# Mutations in a minibinder against the putative prophage phiRv2 integrase

Target, putative prophage phiRv2 integrase: MQAVDCPDQVKTIYNVLFWTGIRIGELLALTLNDFDFDKCTLRINKTYTRHKKTDLIQDPKTEKSNRTISIPLFLKEDINTHISKLYDYSPDERLFNIYKDAIGYYIDKYSPIAGVHRIRVHDLRHSHASLLINLGEPPLLIQERLGHENIETTLNTYSHLYPNQQAKLADKLQQTFINSTISVR

Starting binder: MSYAEKLREAKEELRKAIEEGKPKITIFLLWGVAASIITEARSKDPEIRREYEEAAELVLEVMRR

Folding the sequences together gives this model.
């Protein structure tokens, strides 16, 4: 989000949330040790919450929440730029040293602009899922990336975003038949 | 306000943000609002789906630039 007075860290946070689809608590728990910069992967295995003014780092509640996702090169570079700005940083400290309330403050500045729905940080995760659906990615990959315990959660949340494409599916089956017949020759 | 009306308004906010040259992340957030609205609706109403699909196409067009 490129708002007036929006700090560079918050802009990086929004980009990570959109391009990975991870939960805000998962993002806030990230450390440098969670990134494999050679493989362009991100390990998601903990969540940050604030309970009664106390910071908590907790293990994931489900096995599917513990996951490794690939990140595109441009996002790796954005994260490296953020890291280069850190001063006296330990690899096992939180990469984004900020509270959920501050992140929400900038999104709340845009809620009256939308007028019909309060914009939430979680909406970036919905946008990520919508993007993957428009790219034609299968629901099982979306489930894995978003960390849903079972496929029902993914389908219950997002299945209505898939267009009804029975005729297009039939065309794909016809082409598959044609290709398999040609290949046997 | 009906879900179709909410989606039309979110679509118009998307269109306005694109025309004003707002940053791409702002456009992605507004797309998420549209996705949240249709998710809350849980509807196969053709008008609601058409409004969402038009909003999504606005964002996809920006991404193709």
């Amino acid at each position: 989000m490129q708002a007036v007075d929006c700090p560079d860290q918050v802009k990086t946070i929004y980009n990570v949330l959109f391009w990975t689809g991870i939960r805000i608590g998962e993002l806030l728990a990230l450390t440098l040790n969670d990134f494999d910069f050679d493989k362009c992967t991100l390990r998601i295995n903990k969540t940050y919450t604030r309970h009664k003014k106390t910071d908590l780092i907790q293990d994931p509640k489900t096995e599917k929440s513990n996951r490794t996702i690939s990140i595109p090169l441009f996002l790796k570079e954005d994260i490296n730029t953020h890291i280069s700005k850190l001063y006296d940083y330990s690899p096992d400290e939180r990469l984004f040293n900020i509270y959920k309330d501050a992140i929400g403050y900038y999104i709340d500045k845009y809620s009256p602009i939308a007028g019909v729905h309060r914009i939430r940080v979680h909406d970036l995760r919905h946008s990520h899922a919508s993007l993957l659906i428009n790219l034609g990615e299968p629901p099982l990959l979306i489930q894995e990336r978003l960390g849903h315990e079972n496929i029902e959660t993914t389908l219950n949340t997002y299945s209505h975003l898939y267009p009804n494409q029975q005729a297009k599916l039939a065309d794909k089956l016809q082409q598959t038949f044609i290709n398999s017949t040609i290949s046997v020759r | 306000m009906s879900y179709a009306e909410k989606l039309r308004e979110a679509k118009e906010e998307l269109r306005k943000a694109i025309e004003e040259g707002k940053p791409k992340i702002t456009i992605f957030l507004l797309w998420g609002v549209a996705a949240s609205i249709i998710t809350e609706a849980r509807s196969k109403d053709p008008e609601i789906r058409r409004e969402y699909e038009e909003a999504a196409e606005l964002v996809l067009e920006v991404m193709r630039r």

All structures and binding effects described here were computed, and none was measured.

## 1. Positions 29, 49 and 60

Mutating L to Y at position 29, R to V at position 49 and L to V at position 60 was computed to be unfavorable. Binder L29 had packed against target I107, I119 and L124, binder R49 had hydrogen-bonded to the target backbone at H160 and Y162, and binder L60 had touched target N134. The variant could not be placed reliably, leaving the cause unresolved.

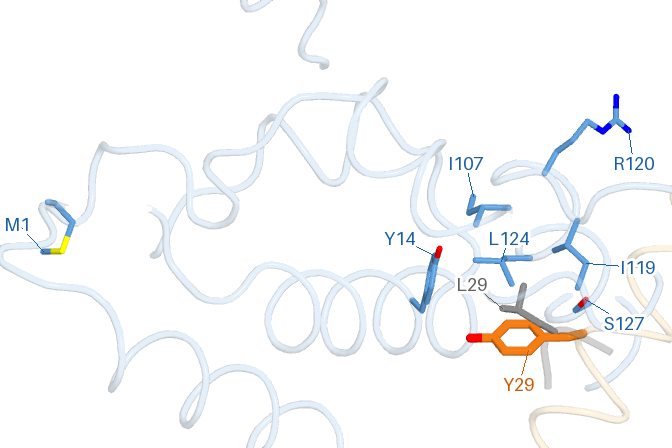
L to Y at position 29 near target I107, I119 and L124, with the old side chain gray, the new one orange and target residues blue. These views use one predicted model apiece and draw its polar contacts as dashes; the text follows the consensus of the predictions, so the two can differ.

## 2. Positions 32 and 56

Together, G to T at position 32 and A to I at position 56 were predicted to stabilize the complex greatly. In the binder's second helix, G32 had offered only a backbone hydrogen bond to target S127. Threonine hydrogen-bonded to that serine and packed against target I119, D123 and L124, while binder I56, in the third helix, reached target N134 more fully than alanine. Both plausibly filled empty space, and this variant became the working design.

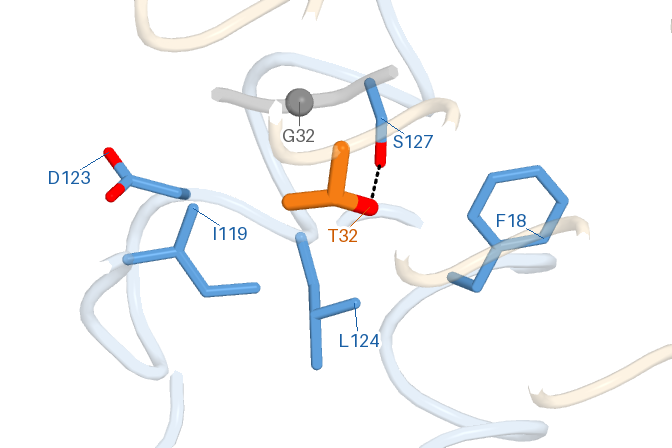
G to T at position 32, with target I119, D123, L124 and S127.

## 3. Position 40

Changing E to I at position 40 made essentially no computed difference. Both side chains only grazed target H117, suggesting a peripheral site, and the mutation was not kept.

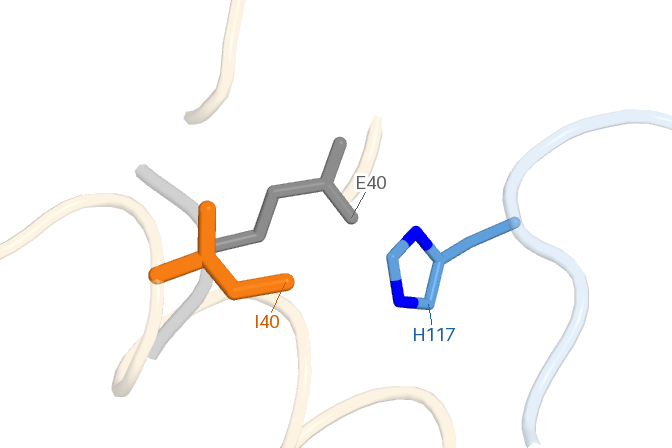
E to I at position 40, with target H117.

## 4. Position 39

The calculation favored T to H at position 39. Threonine had packed against target H126; histidine kept that contact and added a hydrogen bond. Its longer reach and polar ring probably explained the gain, and it entered the working design.

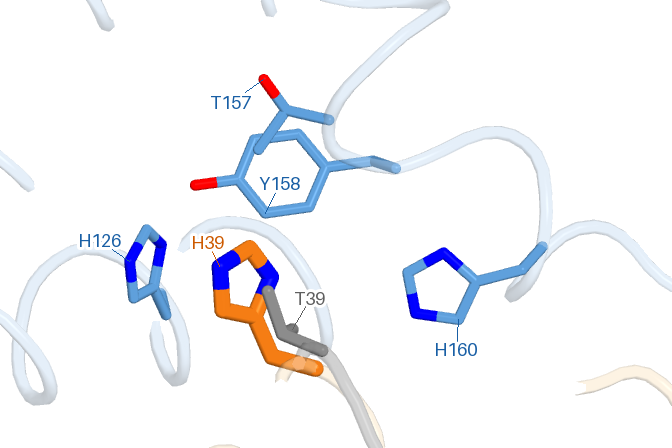
T to H at position 39, with target H126, T157, Y158 and H160.

## 5. Positions 28 and 40

Combining F to P at position 28 with E to K at position 40 was strongly disfavored by the calculation. Binder F28 had packed against target F18 and W19. The binder shifted, setting proline against target M1 and Y110 and leaving lysine without a stable partner. Proline, which removes the aromatic ring and tends to distort helices, was the likelier cause.

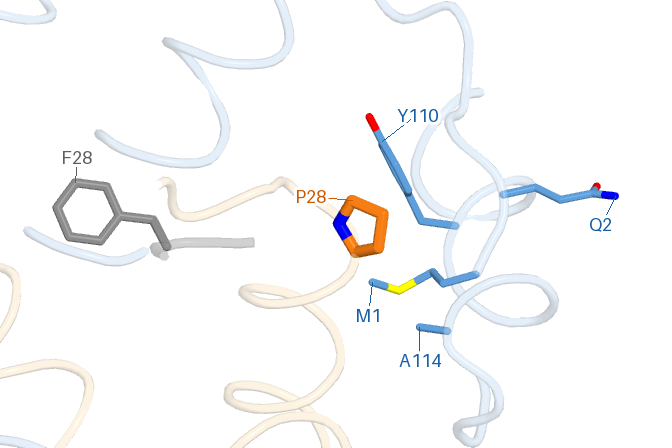
F to P at position 28 near target M1 and Y110, with the old binder laid onto the new pose.

## 6. Positions 30, 35 and 40

A variant carrying L to N at position 30, A to S at position 35 and E to K at position 40 was computed to be favorable. Binder N30 kept leucine's contact with target P112 but not I113. Binder S35 still packed against target S127 and added a hydrogen bond to target S130, while binder K40 settled against target H117. The new hydroxyl may have helped, though no mutation was isolated. All three joined the working design.

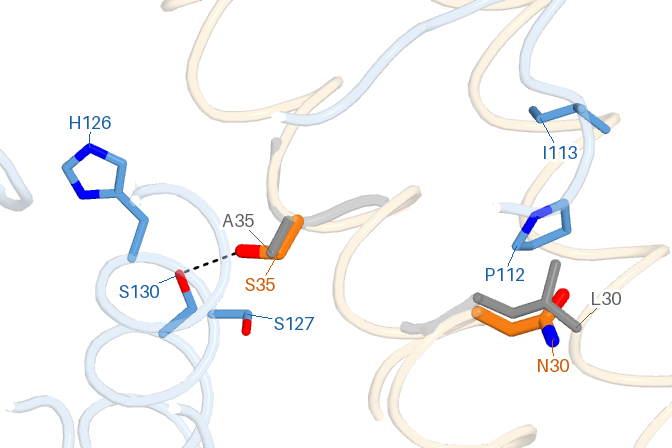
A to S at position 35 and L to N at position 30, with target P112, I113, S127 and S130.

## 7. Positions 31, 52 and 59

Introducing W to F at position 31, Y to W at position 52 and V to M at position 59 was computed to be about neutral. Binder positions 31 and 52 lost hydrogen bonds to the target's S127 backbone and N134, respectively. However, binder F31 gained packing against target L131, and binder M59 reached target F18. Nonpolar contact may have offset the losses; the working design was unchanged.

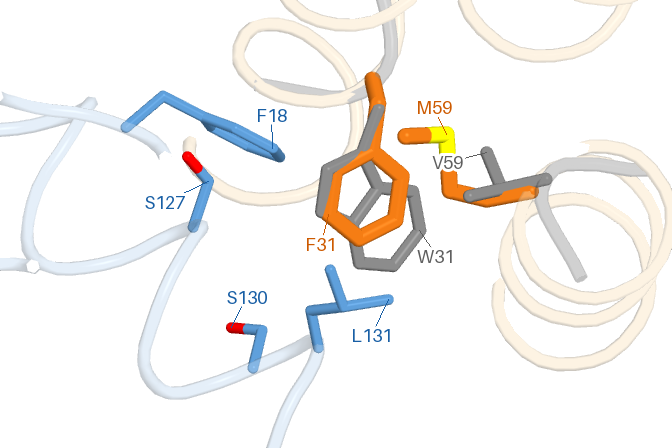
W to F at position 31 and V to M at position 59, with target F18, S127 and L131.

## 8. Positions 28, 29 and 30

Mutating F to L at position 28, L to E at position 29 and N to D at position 30 was predicted to destabilize the complex severely. In a shifted pose, binder L28 kept target W19 but lost F18, and binder D30 lost target P112. Binder E29 left the target surface around Y14 and Y110 for F74, close to the like-charged D78. Acidic groups seemed poorly suited to this largely nonpolar region.

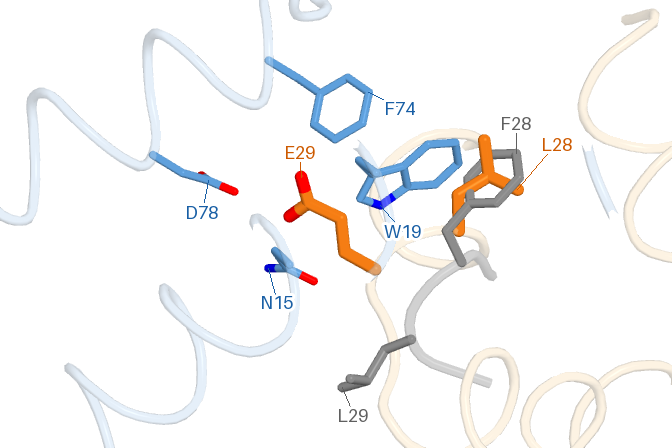
L to E at position 29 and F to L at position 28 near target W19, F74 and D78, with the old binder laid onto the new pose.

## 9. Positions 28, 31 and 52

The calculation strongly disfavored F to P at position 28 combined with W to F at position 31 and Y to W at position 52. The binder moved, and proline retained target F18 but lost W19 and the backbone hydrogen bond to target Y14. The other two mutations had been tolerated in variant 7, which implicated proline, although binder M59 was also absent here.

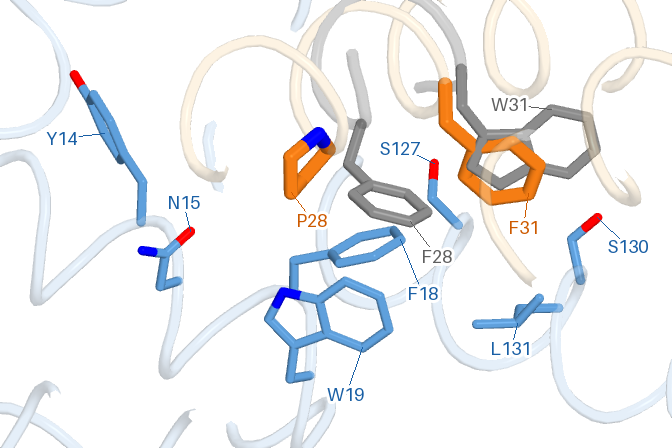
W to F at position 31 and F to P at position 28, with target Y14, F18, W19 and L131.

## 10. Positions 10, 49 and 60

A large destabilization was predicted for A to K at position 10, R to E at position 49 and L to I at position 60. Binder A10 had hardly reached target I113, and binder L60 had packed against target L135. Glutamate could not donate arginine's hydrogen bond to the backbone of target H160, a possible cause, but no dependable binding pose emerged.

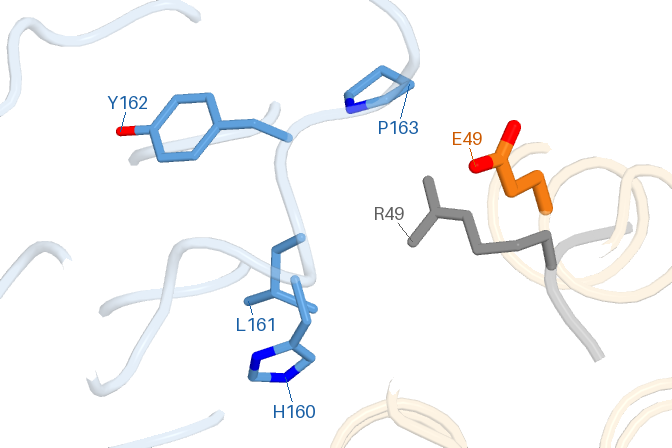
R to E at position 49, with target H160, L161 and Y162.

## 11. Positions 25 and 30

Pairing I to F at position 25 with N to D at position 30 was computed to be unfavorable. Phenylalanine still packed against target K11 and Y14, but the backbone hydrogen bonds from binder residues 25, 28 and 29 to that tyrosine disappeared. Aspartate again lost target P112. Either added bulk or added charge could have been responsible.

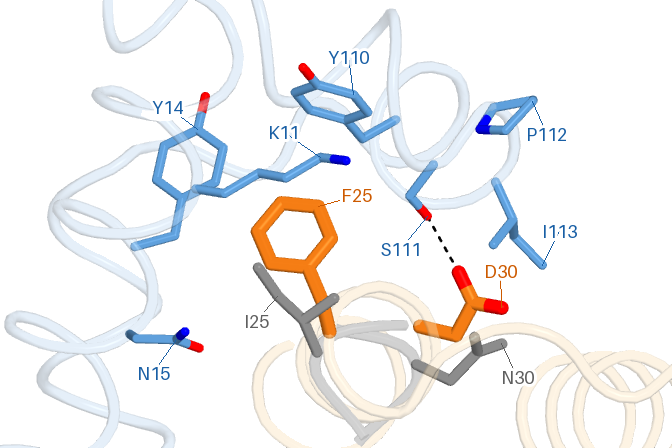
I to F at position 25 and N to D at position 30, with target K11, Y14 and P112.

## 12. Positions 30, 37 and 49

Changing N to E at position 30, I to A at position 37 and R to K at position 49 was strongly disfavored by the calculation. Glutamate traded target P112 for V116, and alanine gave up isoleucine's packing against target H117. Lysine lost the hydrogen bond to the backbone of target H160 and only brushed Y162, suggesting that positive charge alone could not replace arginine.

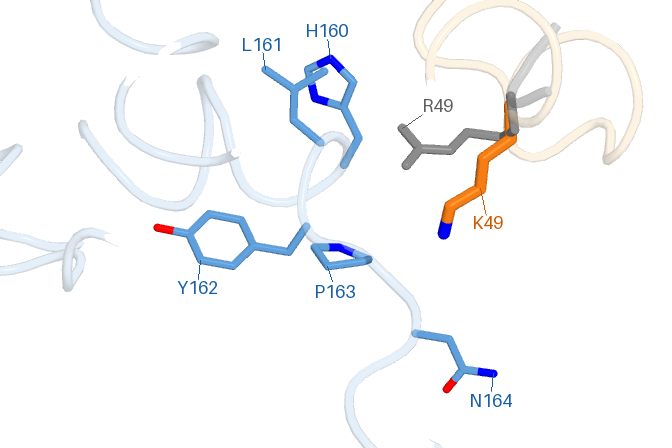
R to K at position 49, with target H160 and Y162.

## 13. Positions 9, 36 and 42

Together, E to D at position 9, S to R at position 36 and R to K at position 42 were computed to be highly unfavorable. Binder D9 lost target I113, and binder K42 lost target N156 and H160. Binder S36 had hydrogen-bonded to target H117 and D123; arginine formed a salt bridge with D123 but approached target R120. Repulsion and lost contacts probably outweighed that bridge.

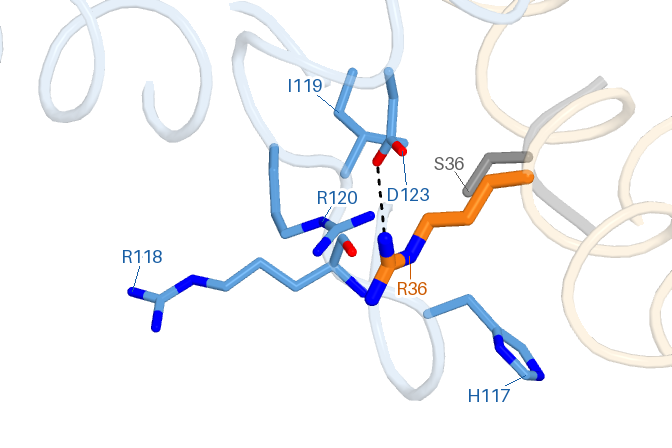
S to R at position 36, with target H117, R120 and D123.

## 14. Positions 28 and 52

The pair F to P at position 28 and Y to W at position 52 was predicted to destabilize the complex. Proline again lost target Y14 and W19, and tryptophan lost the hydrogen bond to target N134 and packing against L161. The penalty was smaller than in variant 9, which differed only at position 31, so binder W31 appeared helpful in this background.

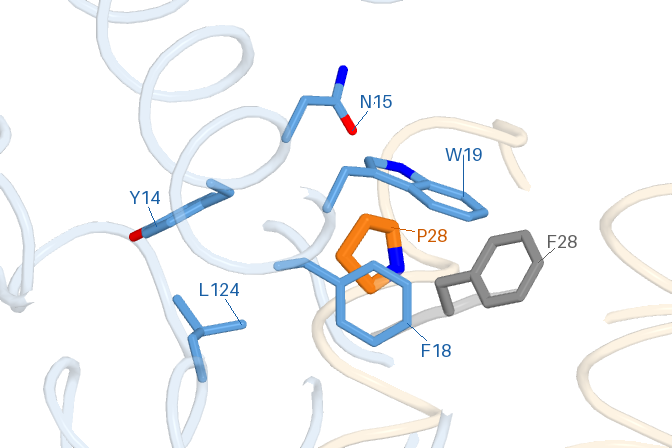
F to P at position 28, with target Y14, F18 and W19.

## 15. Positions 28, 30 and 39

The calculation strongly disfavored F to K at position 28, N to L at position 30 and H to F at position 39. No credible complex was modelled. Leucine had been accommodated earlier, so likelier causes were a charge facing target F18 and W19, or the loss of histidine's polar ring beside target H126, T157, Y158 and H160.

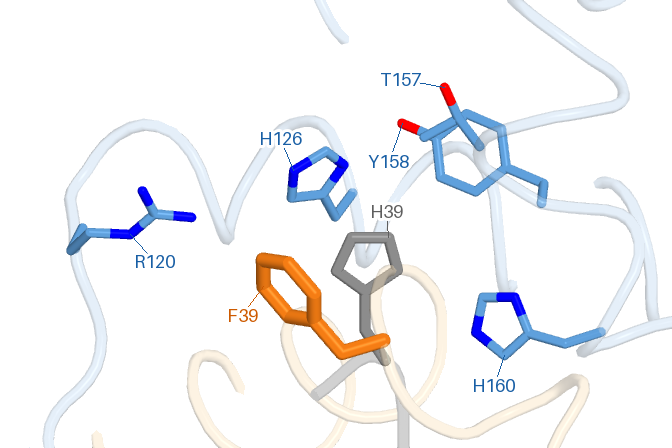
H to F at position 39 near target H126, T157, Y158 and H160, with the variant laid onto the earlier design's pose.

## 16. Positions 10 and 52

Combining A to G at position 10 with Y to F at position 52 was computed to be highly unfavorable. Glycine, like alanine, scarcely touched target I113, but may have loosened the binder's first helix. Phenylalanine lost tyrosine's hydrogen bond to target N134 and its packing against L161. Hydrogen bonds to target Y14 also vanished, which neither local change directly explained.

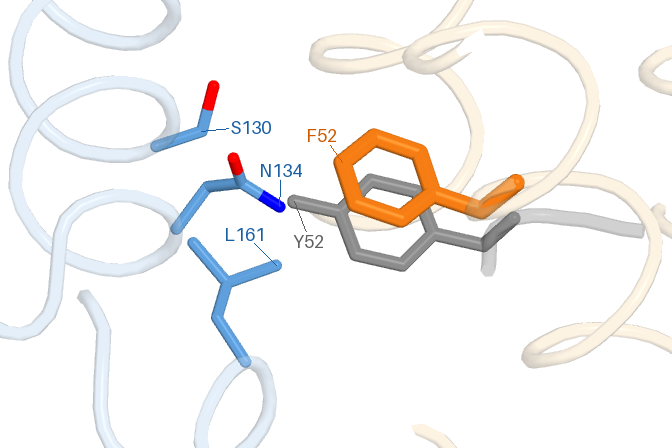
Y to F at position 52, with target S130, N134 and L161.

## Final design and target preferences

Variant 6, carrying N30, T32, S35, H39, K40 and I56, was the best overall. It had a confidently modelled interface and was strongly favored over the starting binder by the calculation.

Final binder: MSYAEKLREAKEELRKAIEEGKPKITIFLNWTVASSIIHKARSKDPEIRREYEEAIELVLEVMRR

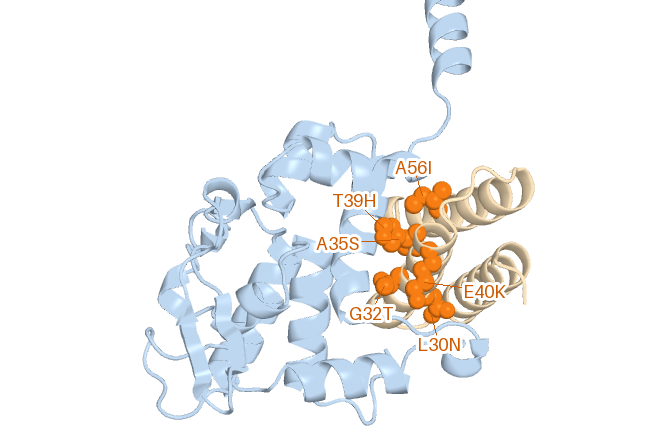
The final complex, with the target pale blue, the binder pale orange and side chains that differ from the start as orange spheres.

The predictions favored an interface carried mainly by the binder's second helix. Its hydrophobic F28, L29 and W31 covered target Y14, F18, W19 and Y110, while small hydroxyl side chains at binder positions 32, 35 and 36 hydrogen-bonded to target S127, S130, H117 and D123. Histidine at binder position 39, facing target H126, was the only gain isolated to one mutation. Binder R42 and R49 bonded to the target backbone, and binder Y52 and I56 met target N134. Binder position 40 tolerated varied chemistry.

The calculations disfavored variants that replaced binder F28 or R49, put acidic residues at binder positions 29 or 30, or brought arginine near target R120. Each of these changes came with other mutations, so the individual penalties remained inferences.